Designing an antibody Fv against an NtrC family response regulator

We start with an antibody Fv that sits on a largely helical surface of a DNA-binding NtrC family response regulator from Acidobacteriota. The heavy-chain loops gather around one target helix and a neighbouring loop, while the light chain reaches mostly charged residues alongside. Every structure here is a model, and every statement about binding is a prediction drawn from it, not a measurement.

Target sequence: MNDRPEIRVFVVDDEKVIASTLTTILKHSGFAAVAFTNPLDALSAADEKTPDLLISDVVMPELSGIELAIQLKKKAPSCKVLLFSGQAATADLLASARKGGHDFSLLAKPIHPTDLLNAIRELKN

Starting design: VH: EVTLKESGPALVKPTQTLTLTCTFSGFDLIKDKGRIGWIRQPPGKALEWLANIWYNDRKYYNPSLKNRLTISKDTSKNQVVLTMTNMDPVDTATYYCARIIASAFGVWGQGTMVTVSS VL: DIQMTQSPSSLSASVGDRVTITCLASEDIGESLAWYQQKPGKAPKLLIYAADELRSGVPSRFSGSGSGTDYTLTISSLQPEDFATYYCQQSDNNLGTFGGGTKVEIK

The two are predicted to dock like this:
Amino acid sequence: MNDRPEIRVFVVDDEKVIASTLTTILKHSGFAAVAFTNPLDALSAADEKTPDLLISDVVMPELSGIELAIQLKKKAPSCKVLLFSGQAATADLLASARKGGHDFSLLAKPIHPTDLLNAIRELKN
Amino acid sequence: EVTLKESGPALVKPTQTLTLTCTFSGFDLIKDKGRIGWIRQPPGKALEWLANIWYNDRKYYNPSLKNRLTISKDTSKNQVVLTMTNMDPVDTATYYCARIIASAFGVWGQGTMVTVSS
Amino acid sequence: DIQMTQSPSSLSASVGDRVTITCLASEDIGESLAWYQQKPGKAPKLLIYAADELRSGVPSRFSGSGSGTDYTLTISSLQPEDFATYYCQQSDNNLGTFGGGTKVEIK
């Protein structure tokens, strides 16, 4: 099958089931999605081939999703970012990122497939 | 362009300690949150992972060799150092260092052959 | 802990053949698997990471597949430059065990 350019998505969550489930949903919806459970793997993979979209949990070991997004935007300024979290305290982290010049979209966990796809559509607009 | 180069002795006597240095360029270990590993390959045999070190000084060792290996970094020199104690002729191999990309060894040095013989 | 059983250990093939190499993990590795190509006297080259993610610059005739414990590297139409030894590796978090290798030789 001849492939045409697909939107390349990095899905990052330290919980394997969440990363795998979201990636499967995105693949079924026509995205070229790749799952990572370690944000450092996503960051170094971007050195090889940059994504068009980052979908990441905020609170993770090693590197937060906010720091991952900041670092990734340096490599790929056009990459869109959608963060998600189940913790109300992430508002302070987002406010700190805004002071550094980064205004990232957030989606609350649990992630429903329809909400995910709608959130992605709104980023493109 | 990322490059890595292994250096150290070509010949080591049994029981001696081997010290290998990986000198890298084209990325900053701390700024890029990099990770570097060591792998060896005895002549005609399979690859064997030895150890990894991360930018934040996390270290991981092959469990079968853990008591013989020490990995460290000198970020001011863009170097990672591996020491392996109590060398034996079975440790004769080509030793590689490599940059970890996406949990895999993405960029490799050329390797350095170490022979353990009396 | 994790053992990687790679098969076959060697195979002979002609240019244009479809080649399949199998790697079996002793436990579920969750698609944390890499494939490497190595030519004599050279360092290995990463072909595929995360079981099916083709590295930038690797020809599209290479593909990876699998899940759980069973993984496959496929070369859809073997080229002269593809005669080499191929290794799988469990690459979860700490990077781990390599398979024993598969030597692909010209028939």

H: and L: mark the binder's heavy and light chains, and residues without a prefix belong to the target. Numbering is sequential along each chain and follows no antibody scheme.

CDR-H3 lies against the helix carrying Asp41, Ser44, Ala45 and Glu48. From CDR-H1, H:Arg35 reaches Leu40, Asp41 and Ser44, while CDR-H2 spans Leu40 and Glu62. The light chain forms salt bridges with Arg8, Lys16, Lys27 and Glu48. Each trial is built on, and compared with, the best design so far, which we call the reference.

1. We begin with L:Gly30→Ser in CDR-L1, where the glycine only grazes Lys16. Binding to the target after this substitution is predicted to be about the same. The serine lies against Lys16 and hydrogen-bonds to it, but a bond to a flexible lysine may offer little over the water it replaces. We keep the glycine.

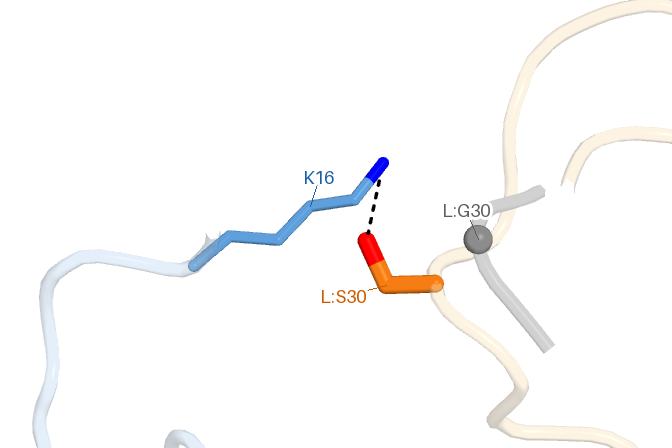
L:Gly30→Ser beside Lys16, with the old side chain gray, the new one orange and target residues blue, as in all the close-ups. Only one of the repeated predictions is pictured each time, with dashes for its possible hydrogen bonds; the text goes by what most predictions agree on, which may be fewer bonds.

2. Next is H:Trp54→Arg + H:Tyr55→Val in CDR-H2. Both aromatic rings rest on Leu40, and the tryptophan also meets Glu62. Predicted affinity goes down, so the reference stands. The arginine forms a salt bridge with Glu62 but leaves Leu40, which the valine still touches. H:Arg35 loses its hydrogen bond to the Leu40 backbone, while L:Glu31 gains one to Ser20 and L:Asp92 pairs with Lys16. Thinner hydrophobic cover on Leu40 may outweigh these polar gains, though we cannot separate the two substitutions.

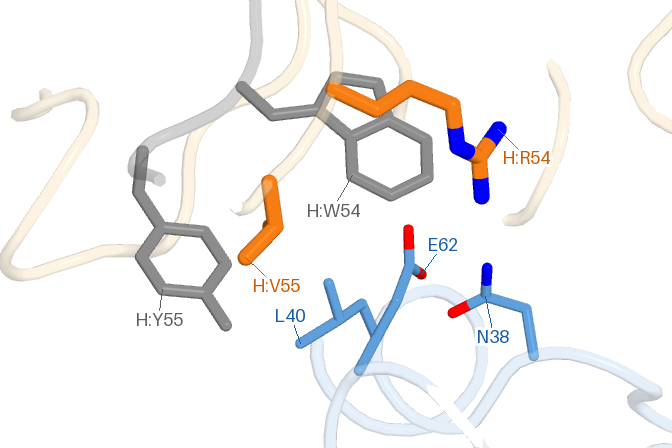
H:Trp54→Arg + H:Tyr55→Val, with Asn38, Leu40 and Glu62.

3. Now consider H:Ala102→Ile + L:Arg55→Asn. The CDR-H3 alanine sits against Ala45 and hydrogen-bonds through its backbone to Ser44, and the CDR-L2 arginine forms a salt bridge with Glu48. Here's the takeaway: predicted binding deteriorates sharply, and neither substitution is kept. The model finds no reliable placement for the binder, so we have no new contacts to read. A branched side chain crowding the helix could be responsible, as could removing the charge opposite Glu48.

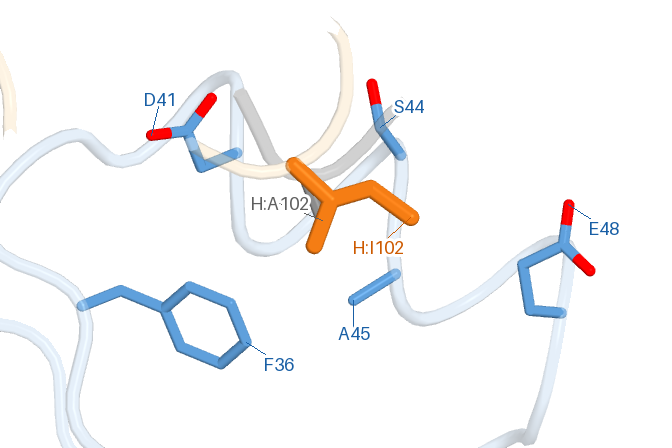
H:Ala102→Ile, with Phe36, Asp41, Ser44, Ala45 and Glu48.

4. One position along CDR-H3, we have H:Ser103→Gly. The serine hydrogen-bonds to Asp41 through both its backbone and its side chain. Binding after this substitution is predicted to improve, and the variant becomes the reference. Glycine keeps the backbone bond, and the backbone of L:Asp28 picks up a hydrogen bond to Lys16. The hydroxyl appears dispensable, perhaps because the loop settles more comfortably against the helix with no side chain here.

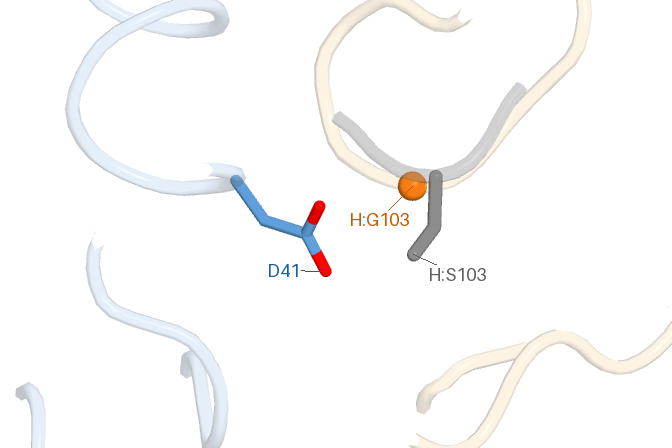
H:Ser103→Gly beside Asp41.

5. This trial is H:Arg58→Lys in CDR-H2, where the arginine forms a salt bridge with Glu62. Predicted affinity stays roughly flat, and the arginine remains. Lysine makes the same bridge, which suggests that either long, positively charged side chain can serve this glutamate.

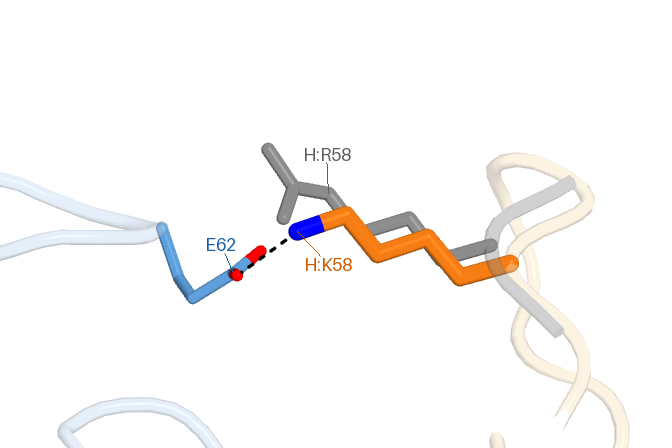
H:Arg58→Lys beside Glu62.

6. We turn to H:Arg35→Tyr in CDR-H1. The arginine leans on Leu40, hydrogen-bonds to its backbone and to Ser44, and pairs with Asp41. The takeaway is that modelled binding holds steady, so the reference is unchanged. Tyrosine replaces that network with a hydrogen bond to Asp41, and L:Tyr49 loses its bond to Arg8. The contacts do not explain why giving up so much costs so little.

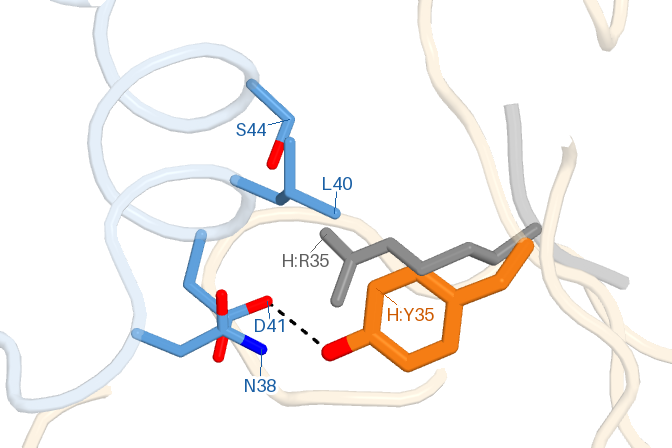
H:Arg35→Tyr, with Asn38, Leu40, Asp41 and Ser44.

7. Back in CDR-H3, H:Gly103→Arg replaces the glycine whose backbone hydrogen-bonds to Asp41. Binding to the target is predicted to be greatly reduced, and we keep the glycine. The arginine retains the backbone bond, presses against Asp41 and even forms a salt bridge with it, while L:Asp28 loses its bond to Lys16. Those contacts alone hardly account for the drop. Since glycine also outranks serine, the likely problem is bulk, which a complementary charge cannot offset.

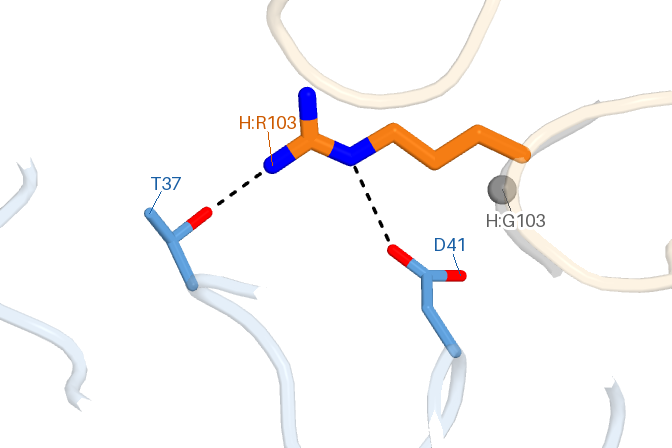
H:Gly103→Arg, with Thr37 and Asp41.

8. In CDR-L3 we have L:Asp92→Ser. In the current reference, this aspartate forms a salt bridge with Lys16. Predicted affinity goes up, and we carry the serine forward. It only brushes Lys16, but nearby L:Asn94 gains a hydrogen bond to Asn38, while L:Tyr49 loses its bond to Arg8. One reading is that a small neutral residue lets the loop sit better, and that the salt bridge barely repays the cost of stripping water from the aspartate.

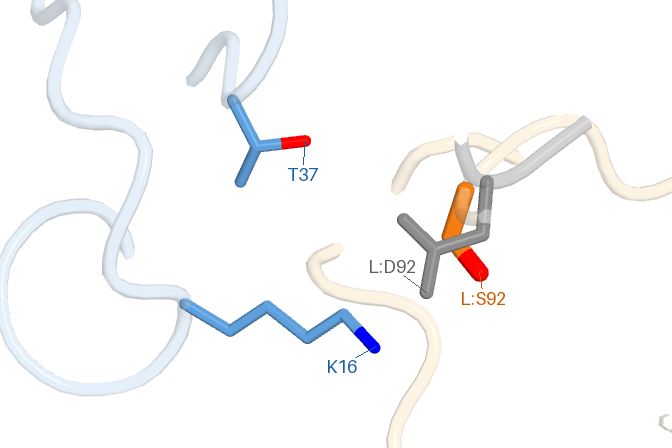
L:Asp92→Ser, with Lys16 and Thr37.

9. Next comes L:Arg55→Lys, at the CDR-L2 position that pairs with Glu48. Here's the takeaway: expected binding holds about level, and the arginine stays. Lysine preserves the salt bridge and lies against Glu48, while H:Ile101 loses its contact with that residue. As at H:Arg58, the two positive side chains seem interchangeable.

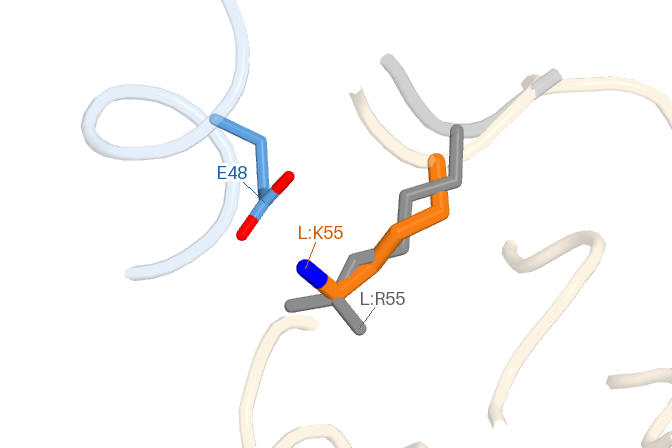
L:Arg55→Lys beside Glu48.

10. L:Tyr49→Trp takes us into the framework, where the tyrosine now makes only glancing contact with Arg8, Ala45, Glu48 and Lys49. Binding after this substitution is computed to be essentially unchanged, so we retain the tyrosine. The larger ring settles against Phe36, Ala45, Glu48 and Lys49, and L:Glu53 gains a salt bridge with Lys49. There appears to be room here, but the contacts leave open why filling it brings no clear benefit.

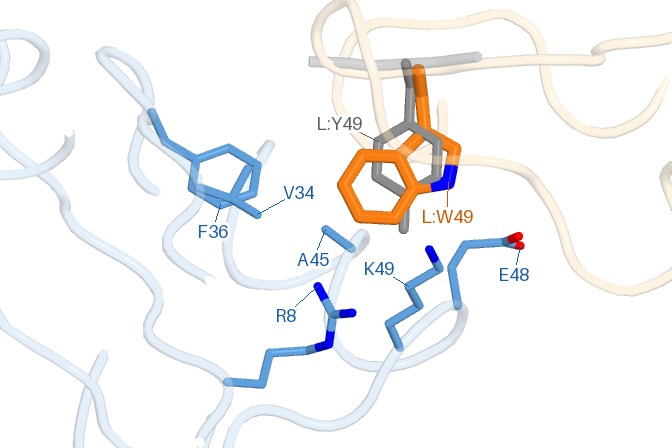
L:Tyr49→Trp, with Arg8, Val34, Phe36, Ala45, Glu48 and Lys49.

11. Now take H:Arg35→Val + H:Gly103→Lys. Both original residues engage Asp41, and the arginine also reaches Leu40 and Ser44. Predicted affinity falls steeply, and the reference stands. No dependable bound arrangement emerges. Valine cannot make the arginine's polar contacts, and lysine may crowd the helix as arginine seems to in trial 7. That makes the lysine a plausible cause, but neither substitution is tested alone.

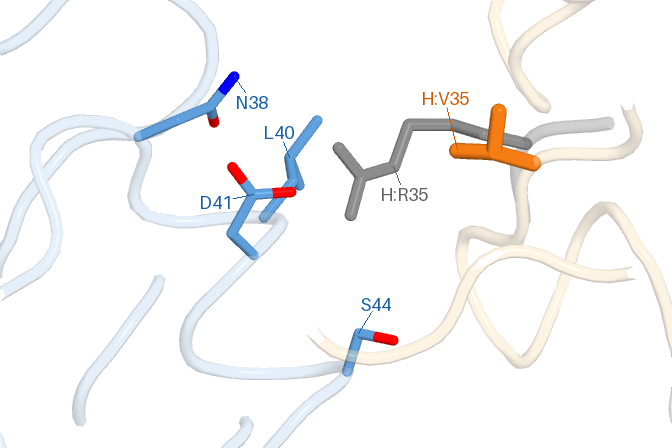
H:Arg35→Val, with Asn38, Leu40, Asp41 and Ser44.

12. This trial combines H:Ala102→Arg + L:Ile29→Tyr. The alanine contacts Ser44 and Ala45, while the CDR-L1 isoleucine scarcely reaches Lys16. The takeaway is that predicted binding deteriorates severely, and we keep neither substitution. The binder's position is again too uncertain for us to assign contacts. As in trial 3, a larger residue replacing H:Ala102 may not fit, although the tyrosine could also disturb its own loop.

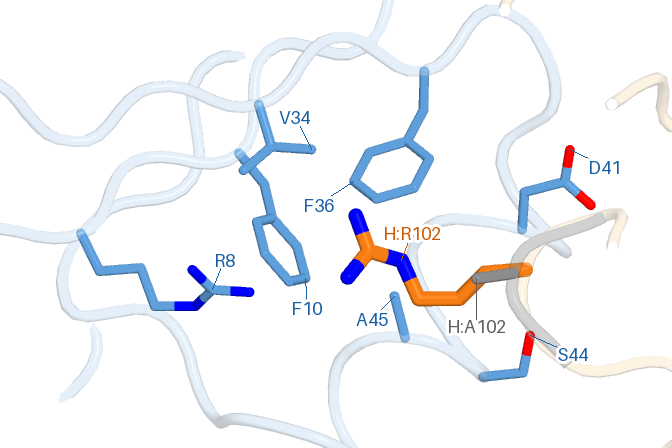
H:Ala102→Arg, laid onto the earlier design's pose, with Arg8, Phe10, Val34, Phe36, Asp41, Ser44 and Ala45.

13. We move to H:Lys33→Tyr + H:Trp54→Leu. The CDR-H1 lysine lies along Leu40, Leu63 and Gln71, and the CDR-H2 tryptophan rests on Leu40 and Glu62. Binding to the target is predicted to improve, and both substitutions enter the reference. The tyrosine nestles against Leu43, Leu63 and Gln71 and hydrogen-bonds to Glu67, while the leucine keeps the tryptophan's partners. H:Asn56 and H:Tyr60 gain hydrogen bonds to Glu62, and H:Tyr55 gains one to its backbone, though L:Asp28 loses its bond to Lys16. A ring with a polar tip may suit this leucine patch and its polar rim, and the smaller leucine may let CDR-H2 close around Glu62. We can credit only the pair.

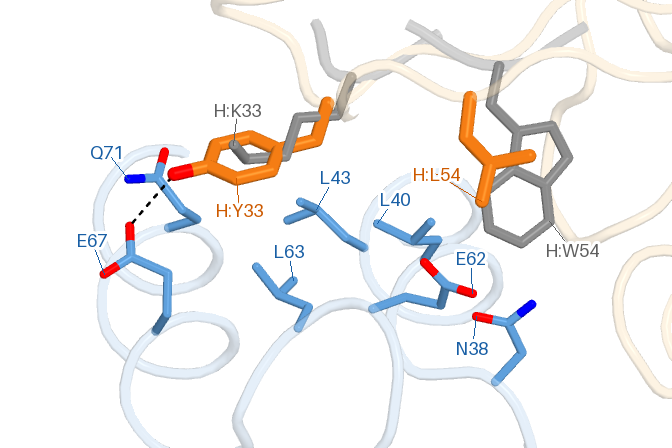
H:Lys33→Tyr + H:Trp54→Leu, with Asn38, Leu40, Leu43, Glu62, Leu63, Glu67 and Gln71.

14. Consider H:Ala102→Phe, replacing the alanine that touches Ala45 and bonds through its backbone to Ser44. Predicted affinity drops a long way, and the alanine stays. Phenylalanine keeps the backbone bond and spreads over Ser44, Ala45 and Glu48. However, H:Arg35 loses its bond to Ser44, and Glu62 loses both its bond to H:Asn56 and its salt bridge with H:Arg58. That arginine now contacts Pro61, and L:Glu27 pairs with Lys16. This trial isolates the position, and it suggests that bulk here shifts the binder and disrupts contacts farther away.

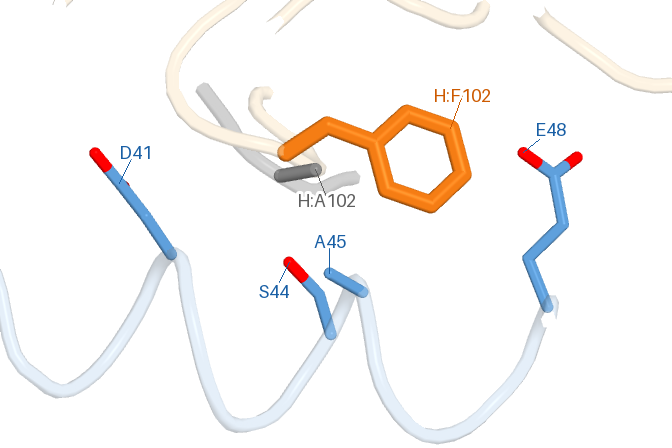
H:Ala102→Phe, with Asp41, Ser44, Ala45 and Glu48.

The best design overall is the one from trial 13, which is predicted to bind far better than the start. It carries H:Lys33→Tyr + H:Trp54→Leu + H:Ser103→Gly + L:Asp92→Ser, and its interface is modelled with confidence.

Final design: VH: EVTLKESGPALVKPTQTLTLTCTFSGFDLIKDYGRIGWIRQPPGKALEWLANILYNDRKYYNPSLKNRLTISKDTSKNQVVLTMTNMDPVDTATYYCARIIAGAFGVWGQGTMVTVSS VL: DIQMTQSPSSLSASVGDRVTITCLASEDIGESLAWYQQKPGKAPKLLIYAADELRSGVPSRFSGSGSGTDYTLTISSLQPEDFATYYCQQSSNNLGTFGGGTKVEIK

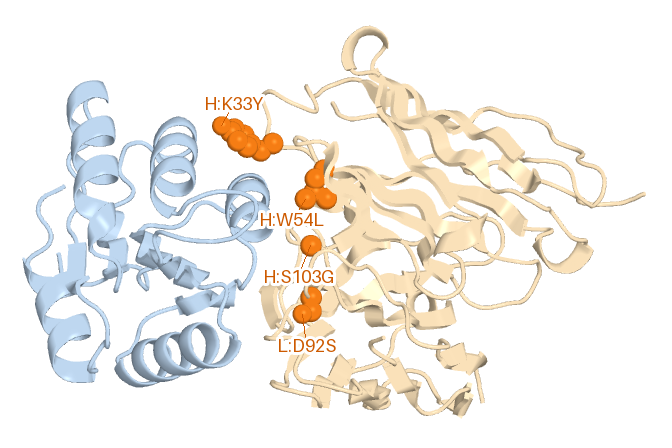
The whole final complex, with the target pale blue, the binder pale orange and the side chains that differ from the start as orange spheres.

So what does this target want from a binder? The predictions favor small residues where CDR-H3 meets the helix, with H:Ala102 and H:Gly103 bonding through their backbones to Ser44 and Asp41. Beside them, they favor H:Tyr33 together with H:Leu54, covering Leu40, Leu43 and Leu63 while polar CDR-H2 residues surround Glu62. H:Arg35 also engages the helix, though tyrosine does about as well there.

On the light chain, the predictions prefer small, neutral L:Ser92 to aspartate. In the final model it hydrogen-bonds to Lys16, with L:Asn94 reaching Asn38. Lysine can stand in for L:Arg55 opposite Glu48, just as it can for H:Arg58 opposite Glu62. The acidic L:Asp52 and L:Glu53 pair with Lys27 and Arg8, although no trial tests them.

Above all, the predictions argue against bulk in place of H:Ala102 or H:Gly103 and, less firmly, against trading cover on Leu40 for charge. They also caution against judging a substitution by its added contacts, since a new hydrogen bond, salt bridge or larger ring can leave expected binding level or make it worse.